Biochemist: The target is the damage-inducible protein DinB from Sphingobacteriaceae, possibly just one domain of it, and the binder is an antibody Fv.

Target sequence: MKAFFKEALVYNHDTNQQFARLLTENQGLERAHELFGHILSAHHIWNARLQAVTPQFAVWQNVSAGDYAVVDKENYGASISILDNVDLEAIIAYKTTKGDAFKNRVRDVLFHVINHSTYHRAQIASEFKRAGLGVPASDWIMYKRNLKG

Starting heavy and light chains: VH: EVQLQESGPSLVKPSQTLSLTCSVTGDSTEWALWSWIRKFPGNKLEYMGYIAFLGRKVYHPSLKSRISITRDTSKNQYYLQLNSVTTEDTATYYCARFPFDYWGQGTSVTVSS VL: DIVLTQSPATLSVTPGDSVSLSCRASQSVIHLLHWYQQKSHESPRLLIKYAKEPTSGIPSRFSGSGSGTDFTLSINSVETEDFGMYFCQQDYDLNDTFGGGTKLEIK

Predicted starting complex, target first:
């Protein structure tokens, strides 16, 4: 199971790096940039919860386009470190910013990071389409096909 | 424009601690992975580790027991400490900022009696 | 650790020749593979990121290809300024590694 999650985290990282480049080239797409900042912020927050530390980003953290690649790389590195040291079946407890308490399995949180990022990347792709811009298909199966060539 | 500059001793005795400073100028110092990389005689490069903009540290496993990377944000500096050096630690030491393309000029360190 | 094997160790060419430099990974790194140039007495310079993406300001004669375990840096019509060391580097896992390098030298 950890080997699959590593592959999924690599996919998420690689795909975010691609989107970081596309967004840097298209700085006028304000909603797309807000969504990508949210992808990065949410990933950081979930990493912090998995480590039982206080998050340092707001849920909609302002991140300039020049910093997207670095923030994504750090999020990825933190997630890989967590994966190496965690029991996937363990339960973590956390509170939302409203103070509501929840518990989830680590494996469900790690999957949520990937799923949530994919969800919002689809919204970013819609912003590109509305602006008449192309964007490569980036869901899991298309990513796997594009690796071959 | 970001600029990085290494400073520290050029000669260190075996068993001592090597201490280097990377001074950073220009913008975007808060959003970086602040890395140390060294080049041995014979042109082999080794990635030593980094400190991230939020303080998380990653070290190469072979160095983990004797390396420390720290940062002083008030000085725009980050630091390498390598404990218990031997002659095998003789190298040119670089500081670098990820994601890419920002390297210091390198500082040559010799470990010798 | 992921081992990156570069070949050849040394490549001697005449300016105007086209060359290919190889980097092979001990396991798949998908396309998380980067190429650097280092000239004498200079710091490394990033040329190609993610196997195929040239960095800003890199001459168009440089290109990268490959994925998985086998990667190639190509230089079409080598210029005198291109002589030096070339390194590949992977960041697929946290324990980043560099290849042993290829020296490109004048024949």
């Amino acid at each position: 199971m950890k080997a699959f999650f590593k592959e999924a985290l690599v996919y998420n990282h690689d795909t975010n790096q691609q989107f970081a480049r596309l967004l840097t080239e298209n700085q006028g797409l304000e909603r797309a940039h807000e969504l990508f900042g949210h992808i990065l912020s949410a990933h950081h927050i979930w990493n912090a919860r998995l480590q039982a530390v206080t998050p340092q980003f707001a849920v909609w953290q302002n991140v300039s386009a020049g910093d997207y690649a670095v923030v994504d790389k750090e999020n990825y590195g933190a997630s890989i470190s967590i994966l190496d040291n965690v029991d996937l079946e363990a339960i973590i407890a956390y509170k939302t910013t409203k103070g509501d308490a929840f518990k989830n399995r680590v494996r469900d949180v790690l999957f949520h990071v990937i799923n949530h990022s994919t969800y919002h990347r689809a919204q970013i792709a819609s912003e590109f389409k509305r602006a008449g811009l192309g964007v490569p298909a980036s869901d899991w199966i298309m990513y796997k096909r594009n690796l071959k060539g | 424009e970001v600029q990085l500059q290494e400073s520290g001793p050029s000669l260190v005795k075996p068993s001592q601690t090597l201490s280097l400073t990377c001074s950073v100028t220009g913008d975007s110092t808060e959003w970086a992975l602040w890395s140390w990389i060294r080049k041995f005689p014979g042109n082999k490069l080794e990635y030593m580790g980094y400190i991230a903009f939020l303080g998380r540290k990653v070290y190469h496993p072979s160095l983990k027991s004797r390396i420390s990377i720290t940062r002083d944000t008030s000085k725009n500096q980050y630091y390498l400490q390598l404990n218990s050096v031997t002659t095998e630690d003789t190298a040119t030491y670089y500081c670098a900022r990820f994601p890419f393309d920002y390297w210091g000029q390198g500082t040559s360190v010799t470990v010798s009696s | 650790d992921i081992v990156l094997t570069q070949s050849p160790a040394t490549l001697s060419v005449t300016p105007g020749d086209s060359v290919s430099l190889s980097c092979r990974a001990s396991q798949s790194v998908i396309h998380l593979l980067h190429w650097y140039q280092q000239k004498s007495h200079e710091s490394p310079r990033l040329l190609i990121k993610y196997a195929k993406e040239p960095t800003s300001g890199i001459p168009s004669r440089f290109s990268g290809s490959g994925s998985g375990t086998d990667f190639t840096l190509s230089i079409n019509s080598v210029e005198t300024e291109d002589f030096g060391m070339y390194f590949c580097q992977q960041d697929y896992d946290l324990n980043d590694t560099f290849g042993g390098g290829t020296k490109l030298e004048i024949k």

Where is the site?

Structural biologist: It lies mainly on helices, around V10, H13 and D14 and from D67 to S81, with Q56 and F57 in a loop. Numbering runs sequentially along each chain. All structures and binding effects here are computed, not measured.

Biochemist: What does heavy-chain R56G with light-chain Y92L do?

Structural biologist: The pair is predicted to diminish binding. Heavy-chain R56 forms a salt bridge with target E74 and lies against G77 and A78, whereas glycine only grazes E74. The pose shifts, and the backbone hydrogen bond of light-chain position 92 moves from target Y76 to H13. Either mutation could be responsible.

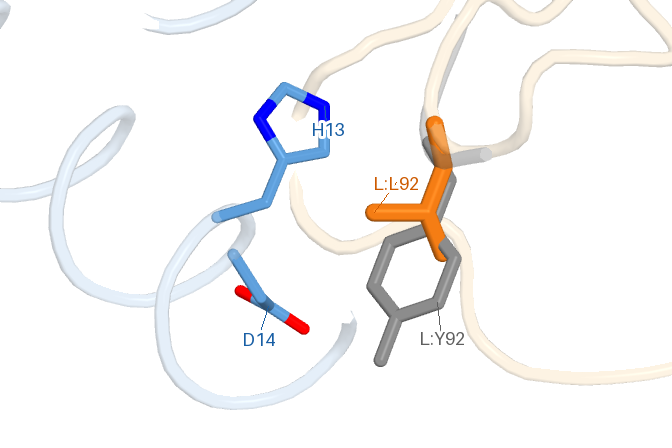
Light-chain Y92L near target H13 and D14, with the old binder overlaid on the new pose, the old side chain gray, the new orange and target residues blue. These views use one predicted model apiece and draw its polar contacts as dashes; a bond that most other predictions lack is treated as absent in the text.

Biochemist: And light-chain L94D?

Structural biologist: It is expected to reduce affinity. Leucine covers target G77 and I80, while aspartate hardly reaches G77. A charged group probably suits this nonpolar patch poorly.

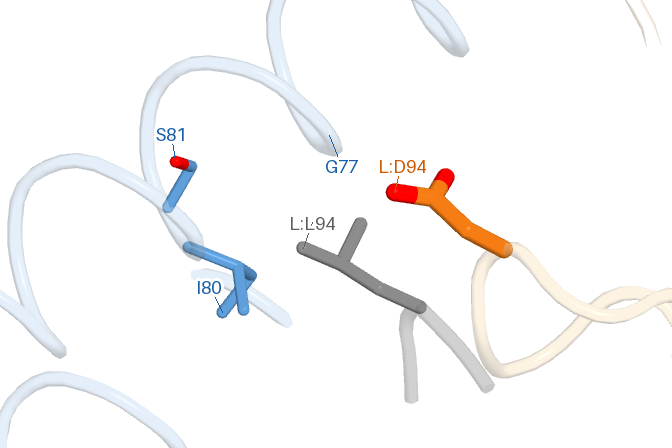
Light-chain L94D with target G77, I80 and S81.

Biochemist: How about heavy-chain R56K with light-chain Y92F?

Structural biologist: That is a predicted loss. Lysine keeps the positive charge but not the salt bridge to target E74. The pose shifts again, with light-chain F92 against target V10, H13 and D14, and light-chain H31 loses its hydrogen bond to D14. Charge alone may not replace arginine, though the mutations are not separated.

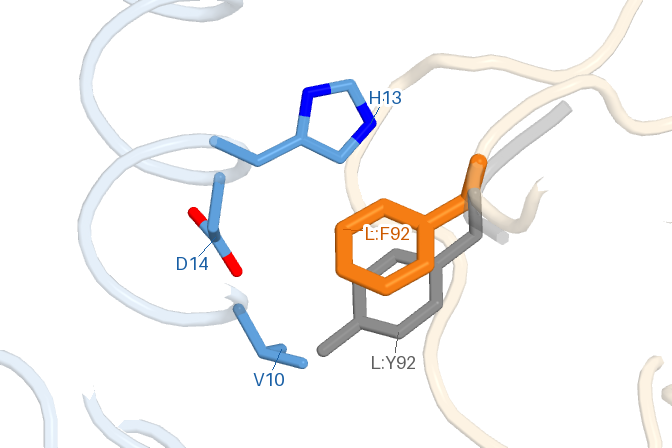
Light-chain Y92F near target V10, H13 and D14, with the old binder overlaid on the new pose.

Biochemist: What happens with heavy-chain A52K?

Structural biologist: It is expected to be a far weaker binder. Alanine sits against target E74, and with lysine the complex cannot be modelled reliably. Despite the complementary charge, there is probably too little room.

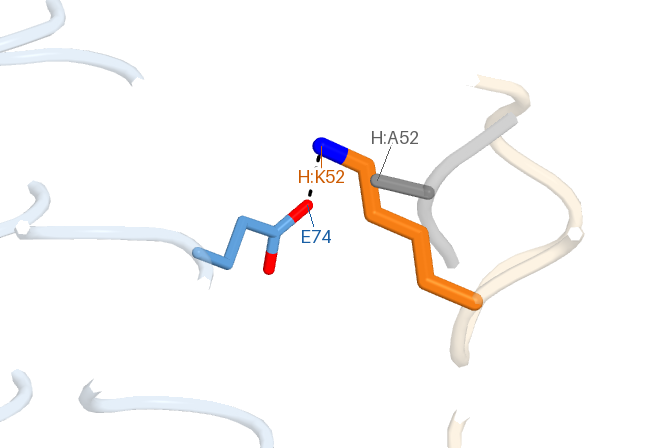
Heavy-chain A52K with target E74.

Biochemist: And heavy-chain F53V?

Structural biologist: It underperforms badly in silico. The phenylalanine ring spans target F57, V70, V71 and E74, and the valine variant has no dependable binding arrangement. Valine is presumably too short to cover this largely hydrophobic surface.

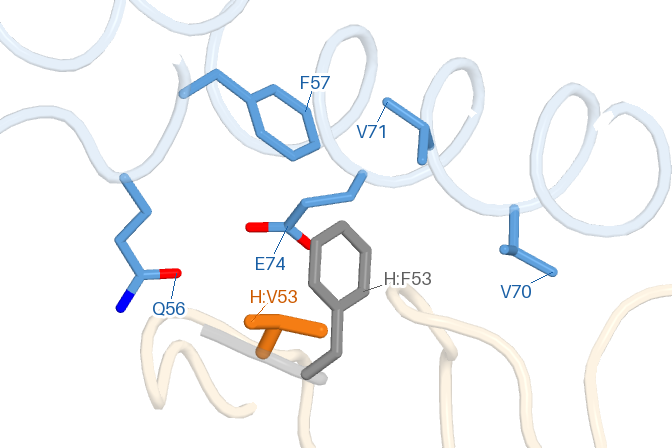
Heavy-chain F53V with target Q56, F57, V70, V71 and E74.

Biochemist: What about heavy-chain F98W?

Structural biologist: It is predicted to boost binding. Phenylalanine in this CDR-H3 position only brushes target V70, while tryptophan rests on A69, V70 and K73. The larger ring likely fills unused space, outweighing packing lost elsewhere at target F57 and Q17. F98W enters the parent sequence.

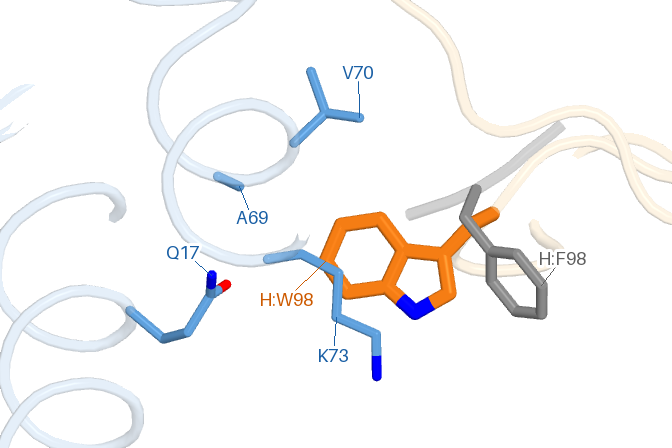
Heavy-chain F98W with target Q17, A69, V70 and K73.

Biochemist: How does heavy-chain L54T with light-chain Y50D fare?

Structural biologist: The pair is expected to enhance affinity. Threonine keeps leucine's contact with target Q56 and adds a hydrogen bond to E74. Light-chain Y50 bonds to target Q17 and touches R21, whereas aspartate has no stable partner in this model. The new hydrogen bond is a plausible cause, but neither mutation is isolated. Both are carried forward.

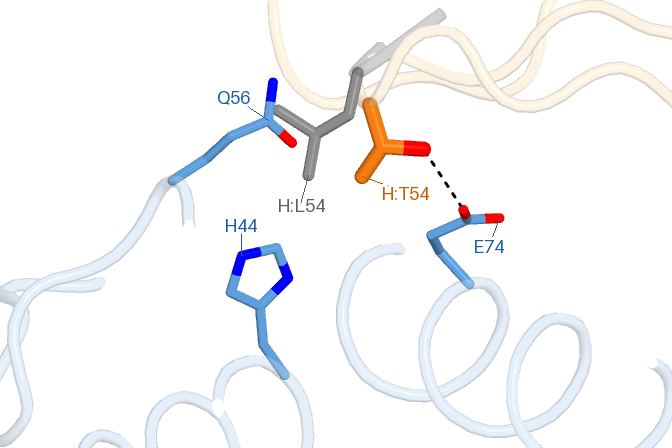
Heavy-chain L54T with target H44, Q56 and E74.

Biochemist: And heavy-chain R56P with light-chain Y92F?

Structural biologist: That is a large predicted loss. No trustworthy complex emerges, so the new contacts are unknown. Proline cannot reproduce arginine's salt bridge to target E74 and may distort CDR-H2, while phenylalanine removes the hydroxyl from a residue beside target V10.

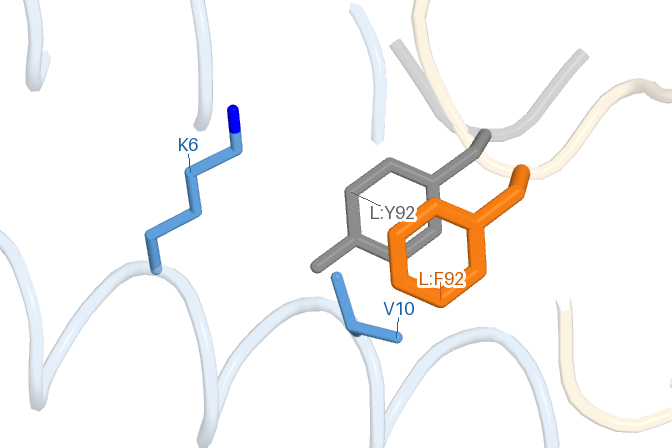
Light-chain Y92F with target K6 and V10.

Biochemist: What do light-chain I30V and D91Y do together?

Structural biologist: Predicted binding is about unchanged. Valine keeps isoleucine's contacts with target V10, D14 and L147. Tyrosine gives up aspartate's salt bridge and backbone hydrogen bond to target K73 and lies against H13 and Q17 instead, perhaps an even trade. Neither is kept.

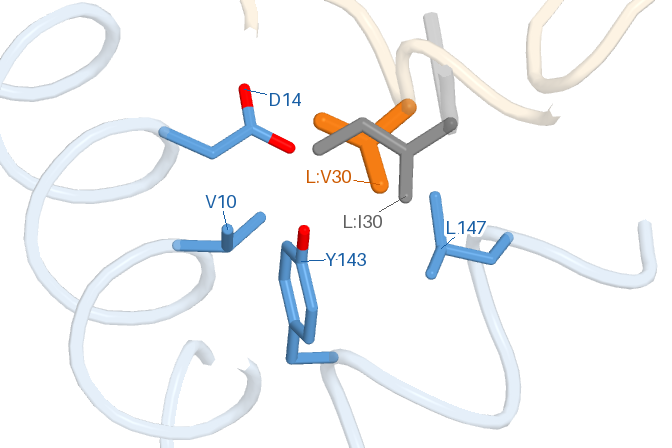
Light-chain I30V with target V10, D14, Y143 and L147.

Biochemist: What about heavy-chain R56T with light-chain Y92M?

Structural biologist: This is expected to be a weaker binder. Threonine hydrogen-bonds to target E74 but lacks the salt bridge and the reach to G77 and A78. Methionine preserves tyrosine's contacts with target V10 and Y76, so losing arginine is the likelier cause.

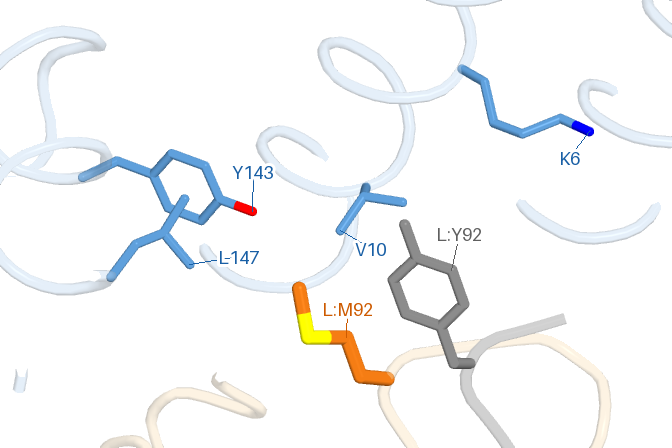
Light-chain Y92M with target K6, V10, Y143 and L147.

Biochemist: And heavy-chain W31N/F53M?

Structural biologist: It is predicted to diminish binding sharply. Tryptophan covers target F57, D67 and V71, while asparagine only skims V70. Methionine retains phenylalanine's contacts with target V70, V71 and E74 but misses F57. Removing both rings probably leaves this hydrophobic patch poorly covered.

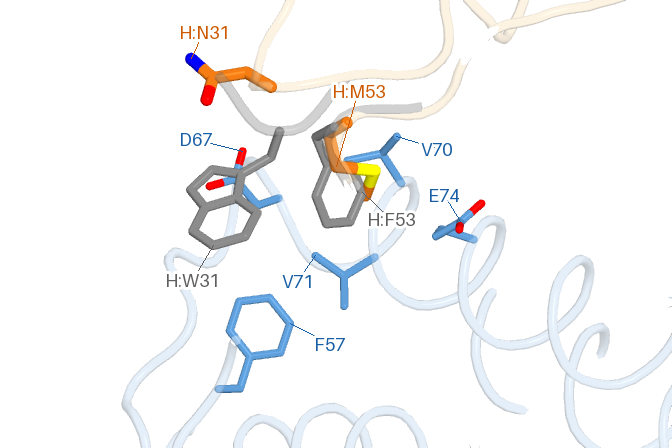
Heavy-chain F53M and W31N with target F57, D67, V70, V71 and E74.

Biochemist: How does heavy-chain T29I/T54S compare?

Structural biologist: It underperforms in silico. Isoleucine loses threonine's marginal contact with target D67. Serine still hydrogen-bonds to target E74 but no longer touches Q56, so the methyl group of heavy-chain T54 may matter. Light-chain D91 also loses its salt bridge to target K73.

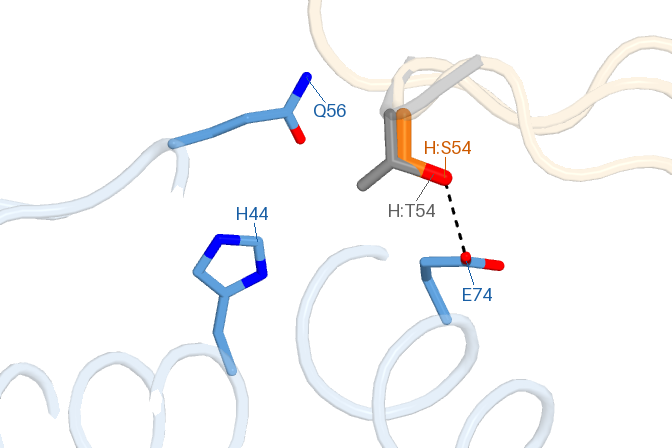
Heavy-chain T54S with target H44, Q56 and E74.

Biochemist: What happens with heavy-chain L33A and light-chain L94V?

Structural biologist: They are expected to reduce affinity greatly. Heavy-chain L33 lies against target V70 and K73, and alanine scarcely reaches V70. Valine keeps target I80 but loses G77 and S81. Light-chain D91 also lets go of K73. The shorter side chains may leave gaps, though this trial cannot apportion the effect.

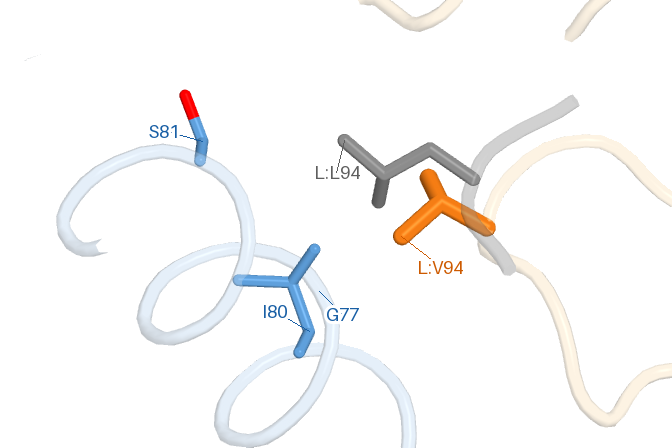
Light-chain L94V with target G77, I80 and S81.

Biochemist: And light-chain L32F/Y92L?

Structural biologist: It outperforms the parent sequence in silico. Phenylalanine settles against target H13 and D14, which leucine only grazes. Light-chain L92 keeps the V10 contact and the backbone hydrogen bond to target Y76. The new ring contact may explain the result, although the mutations come together and light-chain D91 loses its K73 salt bridge. Both join the parent sequence.

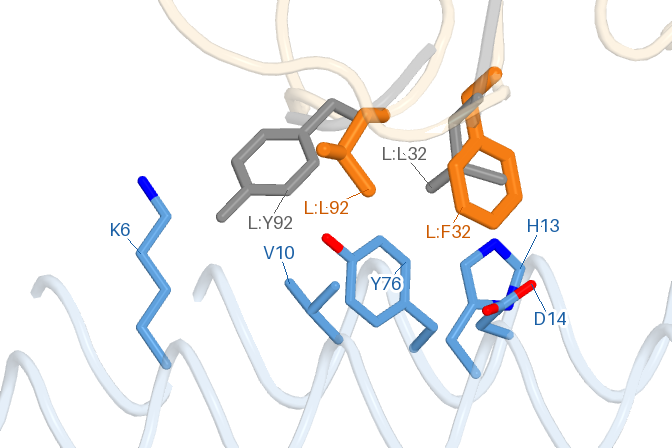
Light-chain Y92L and L32F with target K6, V10, H13, D14 and Y76.

Biochemist: What about light-chain L94V alone?

Structural biologist: It makes little difference to predicted affinity. Valine again holds target I80 while releasing G77 and S81, so nonpolar contact with I80 seems sufficient. That points to heavy-chain L33A as the main cause of the earlier predicted loss, although the parent sequence now differs. Leucine stays.

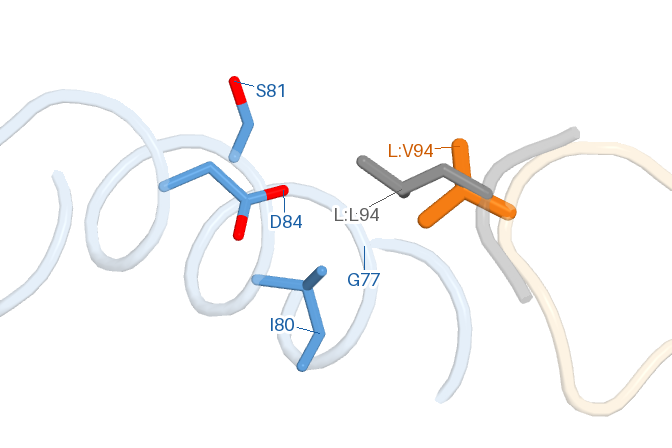
Light-chain L94V with target G77, I80, S81 and D84.

Biochemist: And heavy-chain A52V/T54I?

Structural biologist: The result is a predicted loss. Valine touches target E74 as alanine does. Isoleucine contacts target Q56 and E74, but threonine's hydrogen bonds to E74 and the Q56 backbone are gone. Those missing bonds could explain it, as could crowding by valine.

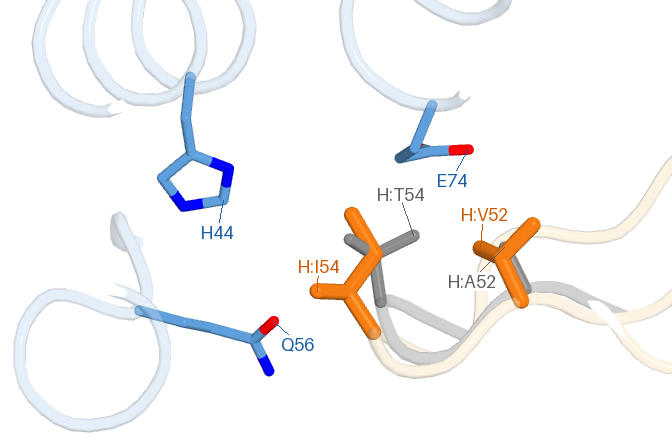
Heavy-chain T54I and A52V with target H44, Q56 and E74.

Biochemist: Which design is best overall?

Structural biologist: The one carrying heavy-chain L54T/F98W and light-chain L32F/Y50D/Y92L. It is expected to be a far stronger binder than the starting design. Its interface is modelled with confidence, and light-chain D50 now forms a salt bridge with target R21.

Final sequences: VH: EVQLQESGPSLVKPSQTLSLTCSVTGDSTEWALWSWIRKFPGNKLEYMGYIAFTGRKVYHPSLKSRISITRDTSKNQYYLQLNSVTTEDTATYYCARWPFDYWGQGTSVTVSS VL: DIVLTQSPATLSVTPGDSVSLSCRASQSVIHFLHWYQQKSHESPRLLIKDAKEPTSGIPSRFSGSGSGTDFTLSINSVETEDFGMYFCQQDLDLNDTFGGGTKLEIK

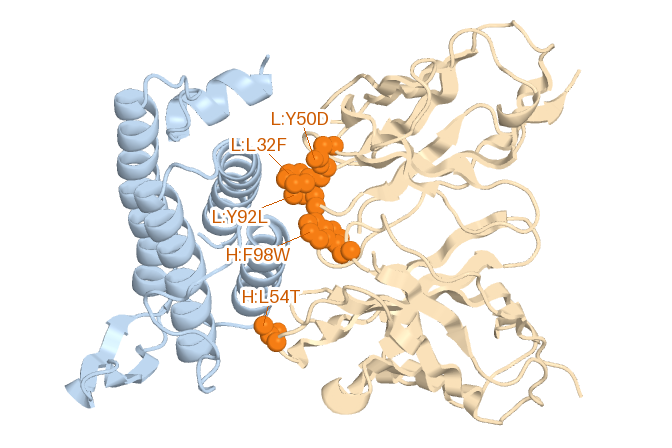
The whole final complex, with the target pale blue, the binder pale orange and side chains that differ from the start as orange spheres.

Biochemist: So what does this target want from a binder?

Structural biologist: The predictions favor large hydrophobic side chains over target F57, A69, V70 and V71, supplied by heavy-chain W31, L33, F53 and W98. Around target E74 they favor a small residue at heavy-chain 52, threonine at 54 and arginine at 56, though the evidence for the last two comes from paired mutations.

On the light chain, they favor an aromatic ring at 32 against target H13 and D14, and leucine or valine at 94 against I80. Leucine serves at 92 beside target V10, and the salt bridge from light-chain D91 to target K73 appears dispensable. The changes to avoid are shrinking the heavy-chain hydrophobic residues, crowding heavy-chain 52, replacing heavy-chain R56 and putting a negative charge at light-chain 94.